# Reading a nanobody interface on CutA, one swap at a time

What is the target? It is the bacterial divalent-cation tolerance protein CutA, a small protein linked to metal tolerance; the sequence here may be one domain of it. The binder is a nanobody, a single antibody domain that reaches its target mainly through three loops, CDR1, CDR2 and CDR3. Everything below, structures and binding effects alike, is computed, with no laboratory measurement behind it.

Target sequence: MAKGHGEILILTTIAHTETATDFIKGLVEKRLAACVTRLPGAHSLYHWESNELTDDPELVLLIKSHHSRLAEIEKYFEDEHPYTVPELLVFDIDHIGDAYRGWLMKEIGL

Starting binder sequence: QVQLQQSGGGLVQAGGSLRLSCAASGRLANKLPIGWFRQAPGKEREFVGGIRGLGGGATYADSVRGRFTISRDDAKATVYLQMNSLKPEDTAVYYCATYVGHTTSLKESLFNIWGQGTQVTVSS

Backbone model:
Amino acid sequence: MAKGHGEILILTTIAHTETATDFIKGLVEKRLAACVTRLPGAHSLYHWESNELTDDPELVLLIKSHHSRLAEIEKYFEDEHPYTVPELLVFDIDHIGDAYRGWLMKEIGL
Amino acid sequence: QVQLQQSGGGLVQAGGSLRLSCAASGRLANKLPIGWFRQAPGKEREFVGGIRGLGGGATYADSVRGRFTISRDDAKATVYLQMNSLKPEDTAVYYCATYVGHTTSLKESLFNIWGQGTQVTVSS
Repeated sequence: MAKGHGEILILTTIAHTETATDFIKGLVEKRLAACVTRLPGAHSLYHWESNELTDDPELVLLIKSHHSRLAEIEKYFEDEHPYTVPELLVFDIDHIGDAYRGWLMKEIGL
Repeated sequence: QVQLQQSGGGLVQAGGSLRLSCAASGRLANKLPIGWFRQAPGKEREFVGGIRGLGGGATYADSVRGRFTISRDDAKATVYLQMNSLKPEDTAVYYCATYVGHTTSLKESLFNIWGQGTQVTVSS
């Protein structure tokens, strides 16, 4: 396993719709992400308008990429993510397996 | 800044059809979830149906399911409510509404930006 060098994991959430499928496909087809893992069964709980707790079912998406693609990913979220305020949480990968790193970098054209 | 401009409406005989329009402004216009609500005289405002942004699905209240259809034209940033097989009970002021947020749910309580309203009157 090697110390990370700009590899990132992006966390976002998205409603269970056909739009989610298209959003995910575009990330991979455009080589913005090497892989997108979808996790069903999630619920987000939050305050709406300070007084109301709202509970929404969502998919959690784990997007595996590199920091060099981040500006393009931000643009892709602006254009294609169905939410008006999408969450885009970027985590630096501190350590990554050598074989996986090699595959990831190749898949995003780096 | 999001604003909604409504058009359409009017008087129609029972069994007839009308199409209402809701045009959104601003750079987020095509992402906006749009809900349709109506309020008859002396009654509370009720949800009619809604559509999620960016090609998302539509949902309908039981009272209009099968008669009303919601569609979106992204080029015009406009959502339509096609109302078929109209009944006198459909007489109301119709509102479109939206919100900006970290979801695209059609839950009624999220809608906090409203169009100006348009009258629909269905005669016997």

Both chains are numbered sequentially from their first residue.

Where does the binder sit? The target's site combines strands carrying Y46, W48 and several acids (E49, E52, D55, D56, E58), a helix end at F77 to E80, and a loop from H81 to V85. T17 and T19 lie at its edge. The site thus offers aromatic surface, negative charge and exposed backbone.

## CDR3 over the strands and the 81–85 loop

With respect to the target, is the S105K candidate predicted to bind more tightly than the incumbent, here the starting design?

Prediction: No, binding is essentially unchanged, and the incumbent stays. The binder's S105 barely reaches the target's D56. K105 forms a salt bridge with D56 and a side-chain H-bond to the backbone of D55, but the binder's K107 loses those same two interactions. The likely reason for the tie is that one lysine replaces the other's work.

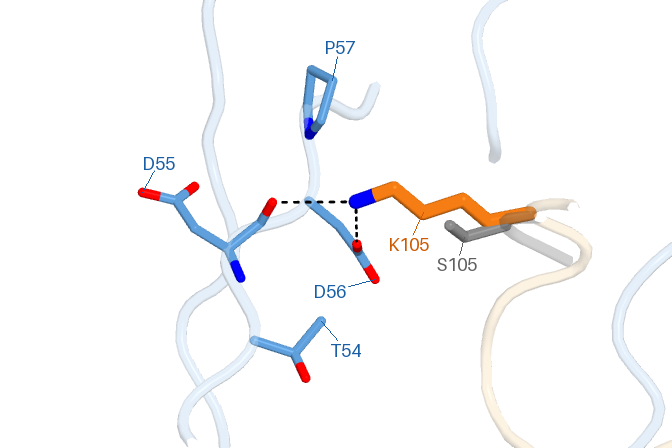
Close-up of S105K, with the old side chain in gray, the new one in orange and the target's T54, D55, D56 and P57 in blue. Each close-up shows one of several predicted models, with close polar atoms joined by dashes; the description keeps to bonds found in a majority of the models.

Is the L110T candidate a predicted improvement over the incumbent for binding the target?

Prediction: No, it's a step backward, and the starting design remains. In CDR3, L110 lays a greasy side chain against the target's W48. The model of T110 is too uncertain to read its contacts. A plausible reason is that threonine, smaller and more polar, covers the aromatic ring less well.

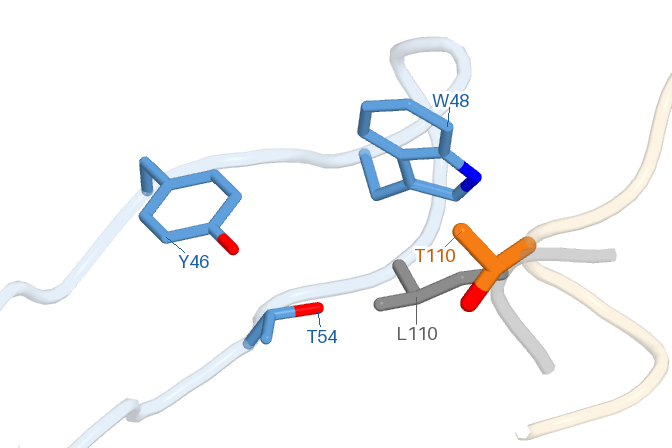
Close-up of L110T, with the target's Y46, W48 and T54 drawn.

Might the G101N candidate be expected to bind the target more poorly?

Prediction: Yes, poorer binding is expected, so the incumbent is kept. G101 touches the target through its backbone alone, with H-bonds to T84 and to the backbone of V85. N101 has no reliably placed contacts. Glycine has no side chain, so the added bulk may disturb this close approach.

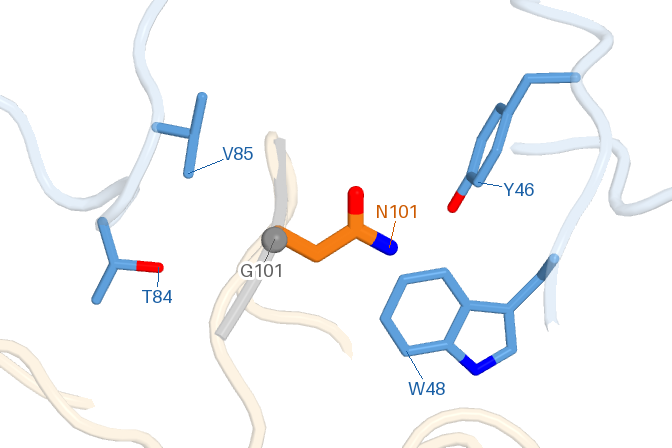
Close-up of G101N, with the target's Y46, W48, T84 and V85 drawn.

Would swapping the incumbent for the H102M candidate improve the predicted hit against the target?

Prediction: Yes, an improvement, and H102M is carried forward. Both H102 and M102 rest on the target's Y46 and V85, so the partners stay the same. The gain comes despite lost contacts elsewhere, from R52 to T17 and from S109 to E52. Methionine's flexible, less polar side chain probably suits this largely hydrophobic patch better than histidine's ring.

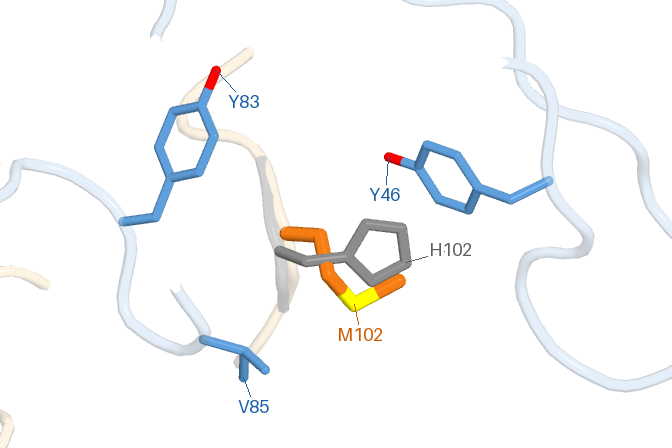
Close-up of H102M, with the target's Y46, Y83 and V85 drawn.

## CDR1 and the middle of CDR3

Would the N30Y candidate be preferred over the incumbent, now carrying M102, for engaging the target?

Prediction: No, the reference binds better, and it stays. N30, in CDR1, has no steady target contact. Y30 gains a side-chain H-bond to the backbone of E78, and S109 regains one to E52, while N112 loses its packing against E49. These changes don't clearly explain the loss; a new H-bond is no guarantee of better predicted binding.

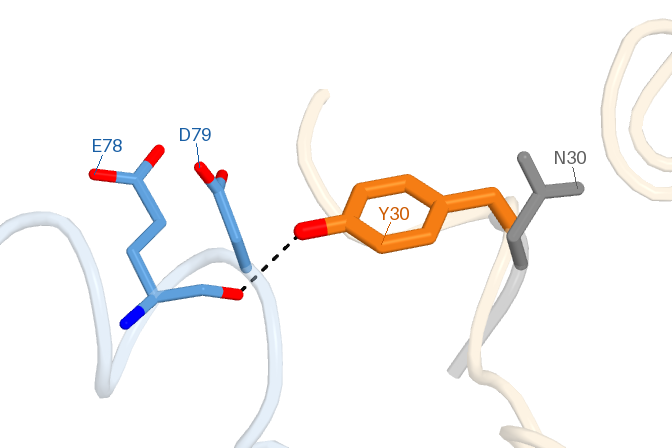
Close-up of N30Y, with the target's E78 and D79 drawn.

Is T104D a predicted gain-of-affinity swap?

Prediction: Yes, affinity improves, and T104D joins H102M in the incumbent. T104 sits against the target's Y83 in the 81–85 loop, and D104 does the same. The listed contacts therefore don't account for the gain. What plainly changes is the charge, from neutral to negative.

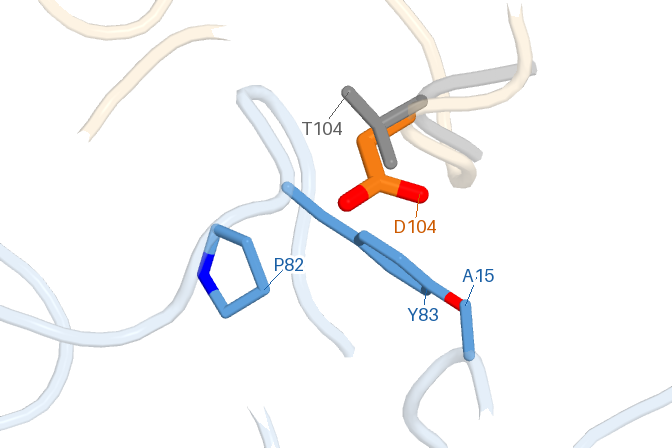
Close-up of T104D, with the target's A15, P82 and Y83 drawn.

With respect to the target, is the T103R candidate predicted to bind more tightly than the incumbent?

Prediction: No; binding is weaker, and the incumbent holds. T103 only brushes Y46, D56 and Y83. R103 looks far busier, with salt bridges to D56 and E58 and packing on Y46, E58 and Y83. G101 and D104 also pick up contacts. The contacts alone would suggest a gain, so they don't explain the result; perhaps holding a long, charged side chain in place costs more than it returns.

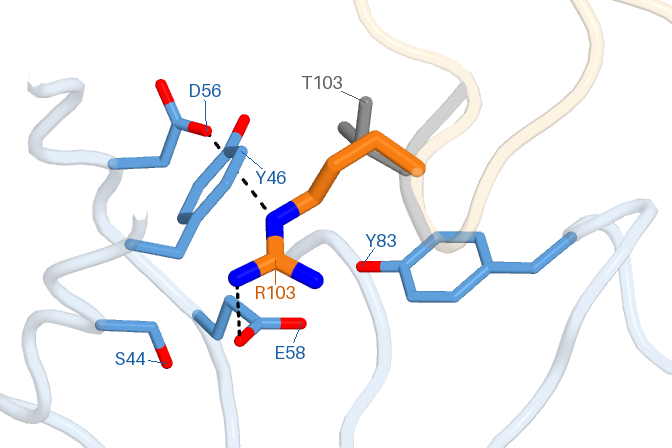
Close-up of T103R, with the target's S44, Y46, D56, E58 and Y83 drawn.

## CDR2, then the center of CDR3

Is the G55K candidate a predicted improvement over the incumbent for binding the target?

Prediction: Yes, an improvement, and K55 is carried forward with M102 and D104. G55, in CDR2, makes no steady contact with the target. K55 forms a salt bridge with E80, and its backbone H-bonds to T19. Nearby, L54 gains a backbone-to-backbone H-bond with P82. The likeliest driver is opposite charge: a positive side chain now faces an acid at the helix end.

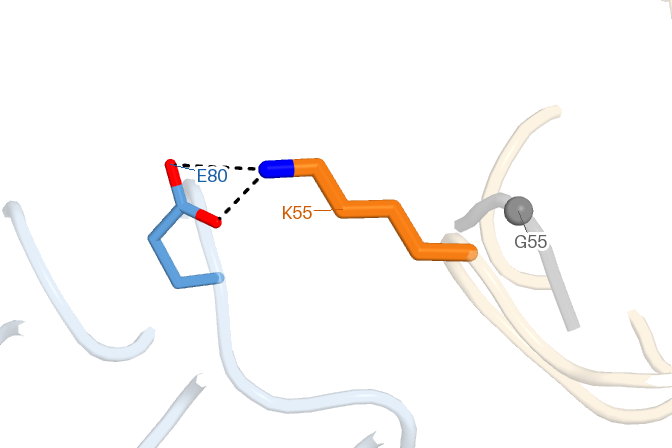
Close-up of G55K, with the target's E80 drawn.

Might the G101L candidate be expected to bind the target more poorly?

Prediction: Yes, much poorer binding is expected, and the incumbent stays. G101 still holds T84 and V85 through its backbone. L101 cannot be placed with confidence, so its contacts are unknown. Like asparagine before it, leucine puts a side chain where glycine has none, and crowding is a reasonable suspicion for both.

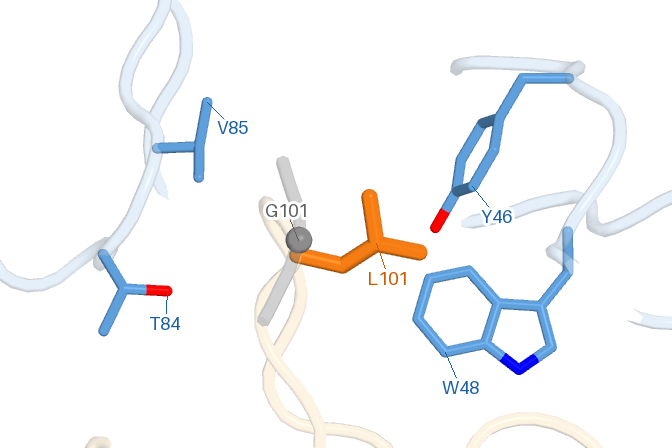
Close-up of G101L, with the target's Y46, W48, T84 and V85 drawn.

Would swapping the incumbent for the L110P candidate improve the predicted hit against the target?

Prediction: No, a serious setback, and L110 is retained. P110 still lies against W48, just as L110 does, so the listed contact doesn't explain the drop. Proline is more rigid than leucine and restricts the backbone, which may upset the loop around it.

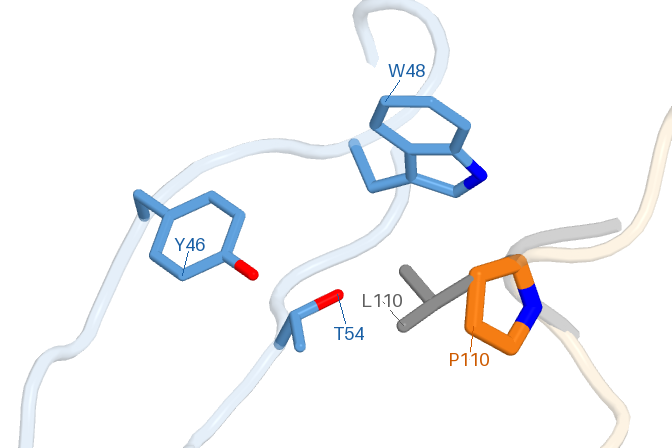
Close-up of L110P, with the target's Y46, W48 and T54 drawn.

Would the D104M candidate be preferred over the incumbent for engaging the target?

Prediction: No, the reference binds far better, and D104 remains. M104 touches more of the target than D104 does, adding A15 and P82 to Y83, and R27 gains a salt bridge with E78. Against that, K31 no longer packs on T84 and L54 loses its backbone H-bond with P82. Losing the negative charge is a plausible cause, since extra hydrophobic contact doesn't compensate.

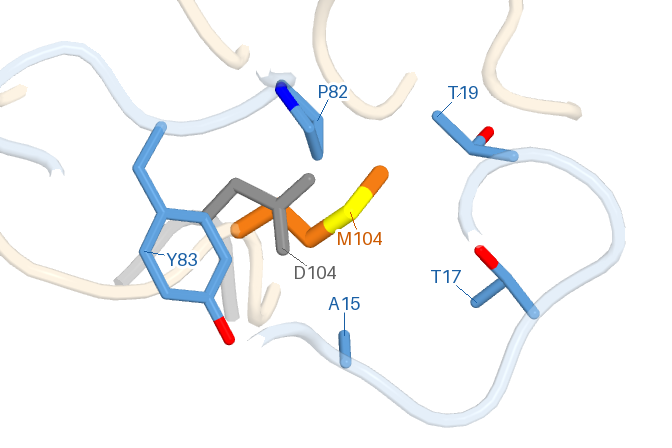
Close-up of D104M, with the target's A15, T17, T19, P82 and Y83 drawn.

Is D104N a predicted gain-of-affinity swap?

Prediction: No, it reduces affinity, and the incumbent is unchanged. Asparagine is close to aspartate in size but neutral, and N104 keeps the contact with Y83. Contacts fade elsewhere: K31 with T84, L54 with P82, and the K55 backbone with T19. Threonine, methionine and asparagine, all uncharged, each fall short of aspartate here, so the charge itself probably matters, although no contact shows how.

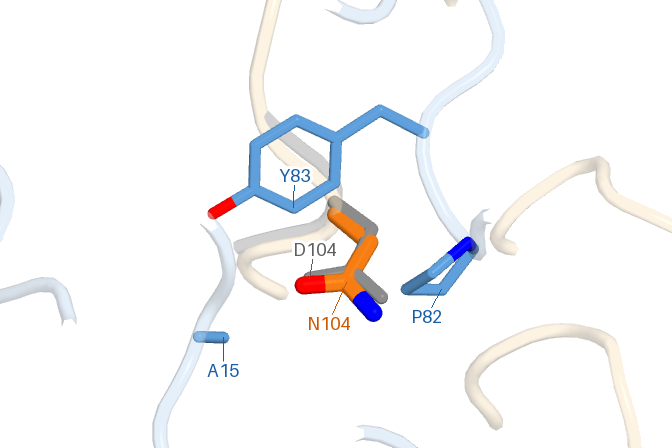
Close-up of D104N, with the target's A15, P82 and Y83 drawn.

## CDR2, the end of CDR3, and CDR1

With respect to the target, is the R52I candidate predicted to bind more tightly than the incumbent?

Prediction: No; binding is much weaker, and R52 stays. R52, in CDR2, packs against T17, while I52 scarcely reaches it. The L54 backbone gains an H-bond to T19 but gives up the one with P82, K55 lets go of T19, and K31 loses its packing on T84. Isoleucine is shorter and uncharged, which probably leaves this edge poorly covered.

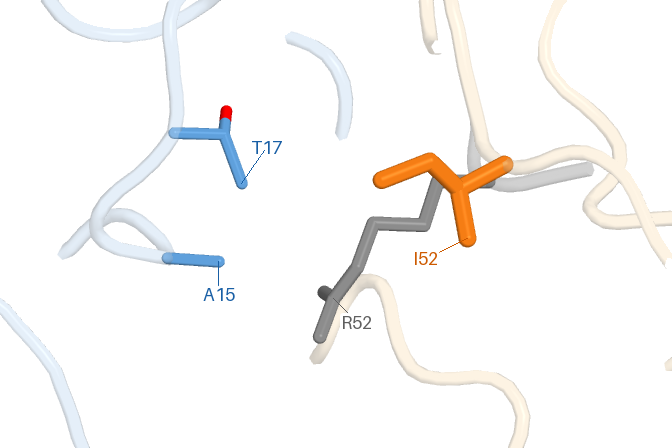
Close-up of R52I, with the target's A15 and T17 drawn.

Is the N112M candidate a predicted improvement over the incumbent for binding the target?

Prediction: No, it's a step backward, and the incumbent stays. N112, late in CDR3, packs on E49 and H-bonds with it. M112 packs on both W48 and E49 but has no such H-bond, and L54 loses its backbone link to P82. A nonpolar side chain is probably a poor trade beside an acid.

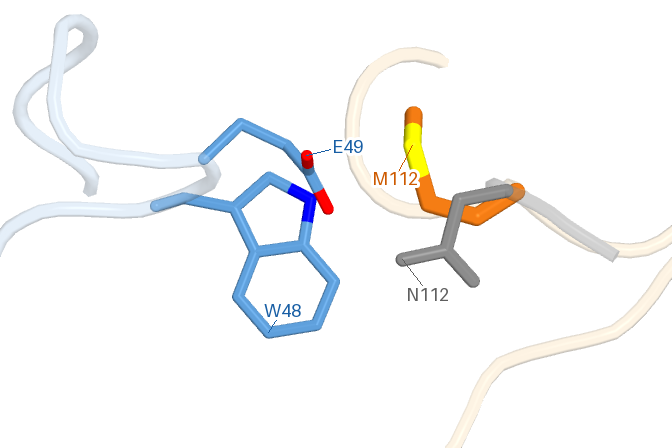
Close-up of N112M, with the target's W48 and E49 drawn.

Might the L32Y candidate be expected to bind the target more poorly?

Prediction: Yes, poorer binding is expected, and L32 is kept. L32, in CDR1, only grazes T84, whereas Y32 packs against it. In exchange, K31 loses its own packing on T84, and the CDR2 backbone H-bonds from L54 to P82 and from K55 to T19 disappear. The bulkier ring may displace its neighbors.

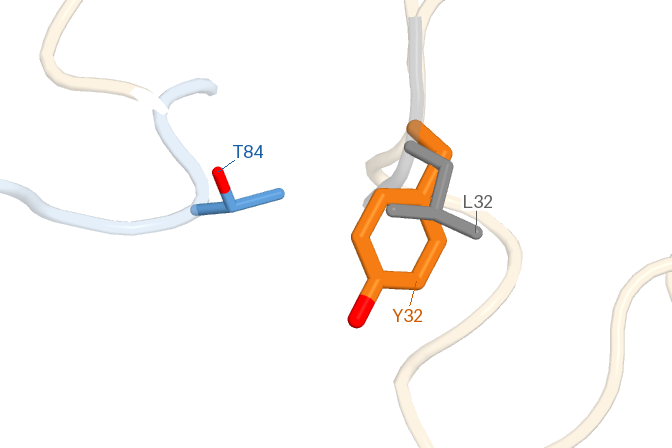
Close-up of L32Y, with the target's T84 drawn.

Would swapping the incumbent for the V100L candidate improve the predicted hit against the target?

Prediction: No, a setback, and V100 remains. V100, in CDR3, lightly touches W48, T84 and V85. L100 packs on T84, yet the same K31, L54 and K55 contacts vanish as with L32Y. The larger side chain may crowd this spot, though the contacts cannot prove it.

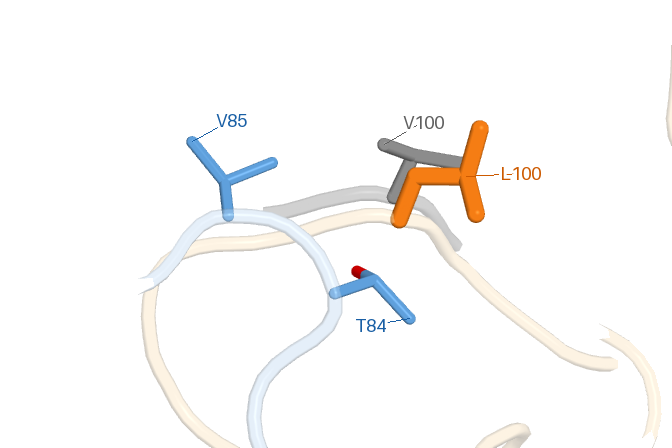
Close-up of V100L, with the target's T84 and V85 drawn.

Which design stands at the end? It is the starting nanobody with H102M, T104D and G55K, predicted to bind far better than the start. Its modelled interface merits moderate confidence.

Final binder sequence: QVQLQQSGGGLVQAGGSLRLSCAASGRLANKLPIGWFRQAPGKEREFVGGIRGLKGGATYADSVRGRFTISRDDAKATVYLQMNSLKPEDTAVYYCATYVGMTDSLKESLFNIWGQGTQVTVSS

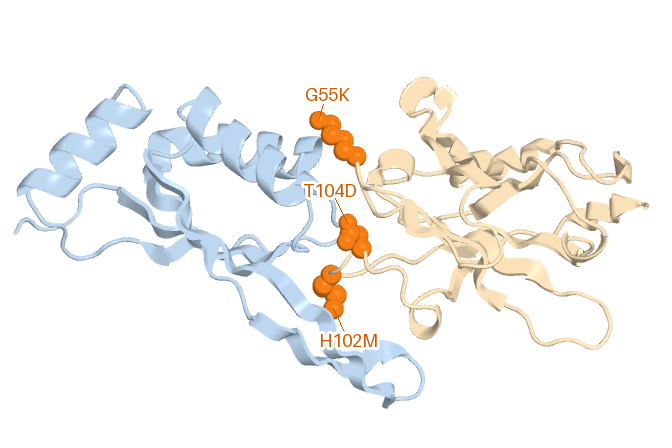
The whole final complex, with the target in pale blue, the binder in pale orange and the side chains that differ from the start as orange spheres.

## What this target wants from a binder

Which positions carry the interface? In CDR3, the predictions favor leucine at 110 against W48, methionine over histidine at 102 against Y46 and V85, and glycine at 101, where the backbone meets T84 and V85. They favor aspartate at 104 beside Y83, for reasons the contacts leave open, and asparagine at 112 beside E49.

Where does positive charge help? K55 suits E80, and R52 is favored at the T17 edge. In the final model K107 pairs with D56, and K31 reaches backbone along the helix end and the loop after it, though neither lysine was itself varied. More positive charge is not always better: K105 brings no net gain, and R103 is predicted to hurt despite its salt bridges.

What should be avoided? The predictions disfavor side chains at 101, threonine or proline at 110, uncharged replacements at 104, and the larger residues tried at 30, 32 and 100. Several of these losing swaps add contacts of their own, so a new contact is best weighed against what its neighbors give up.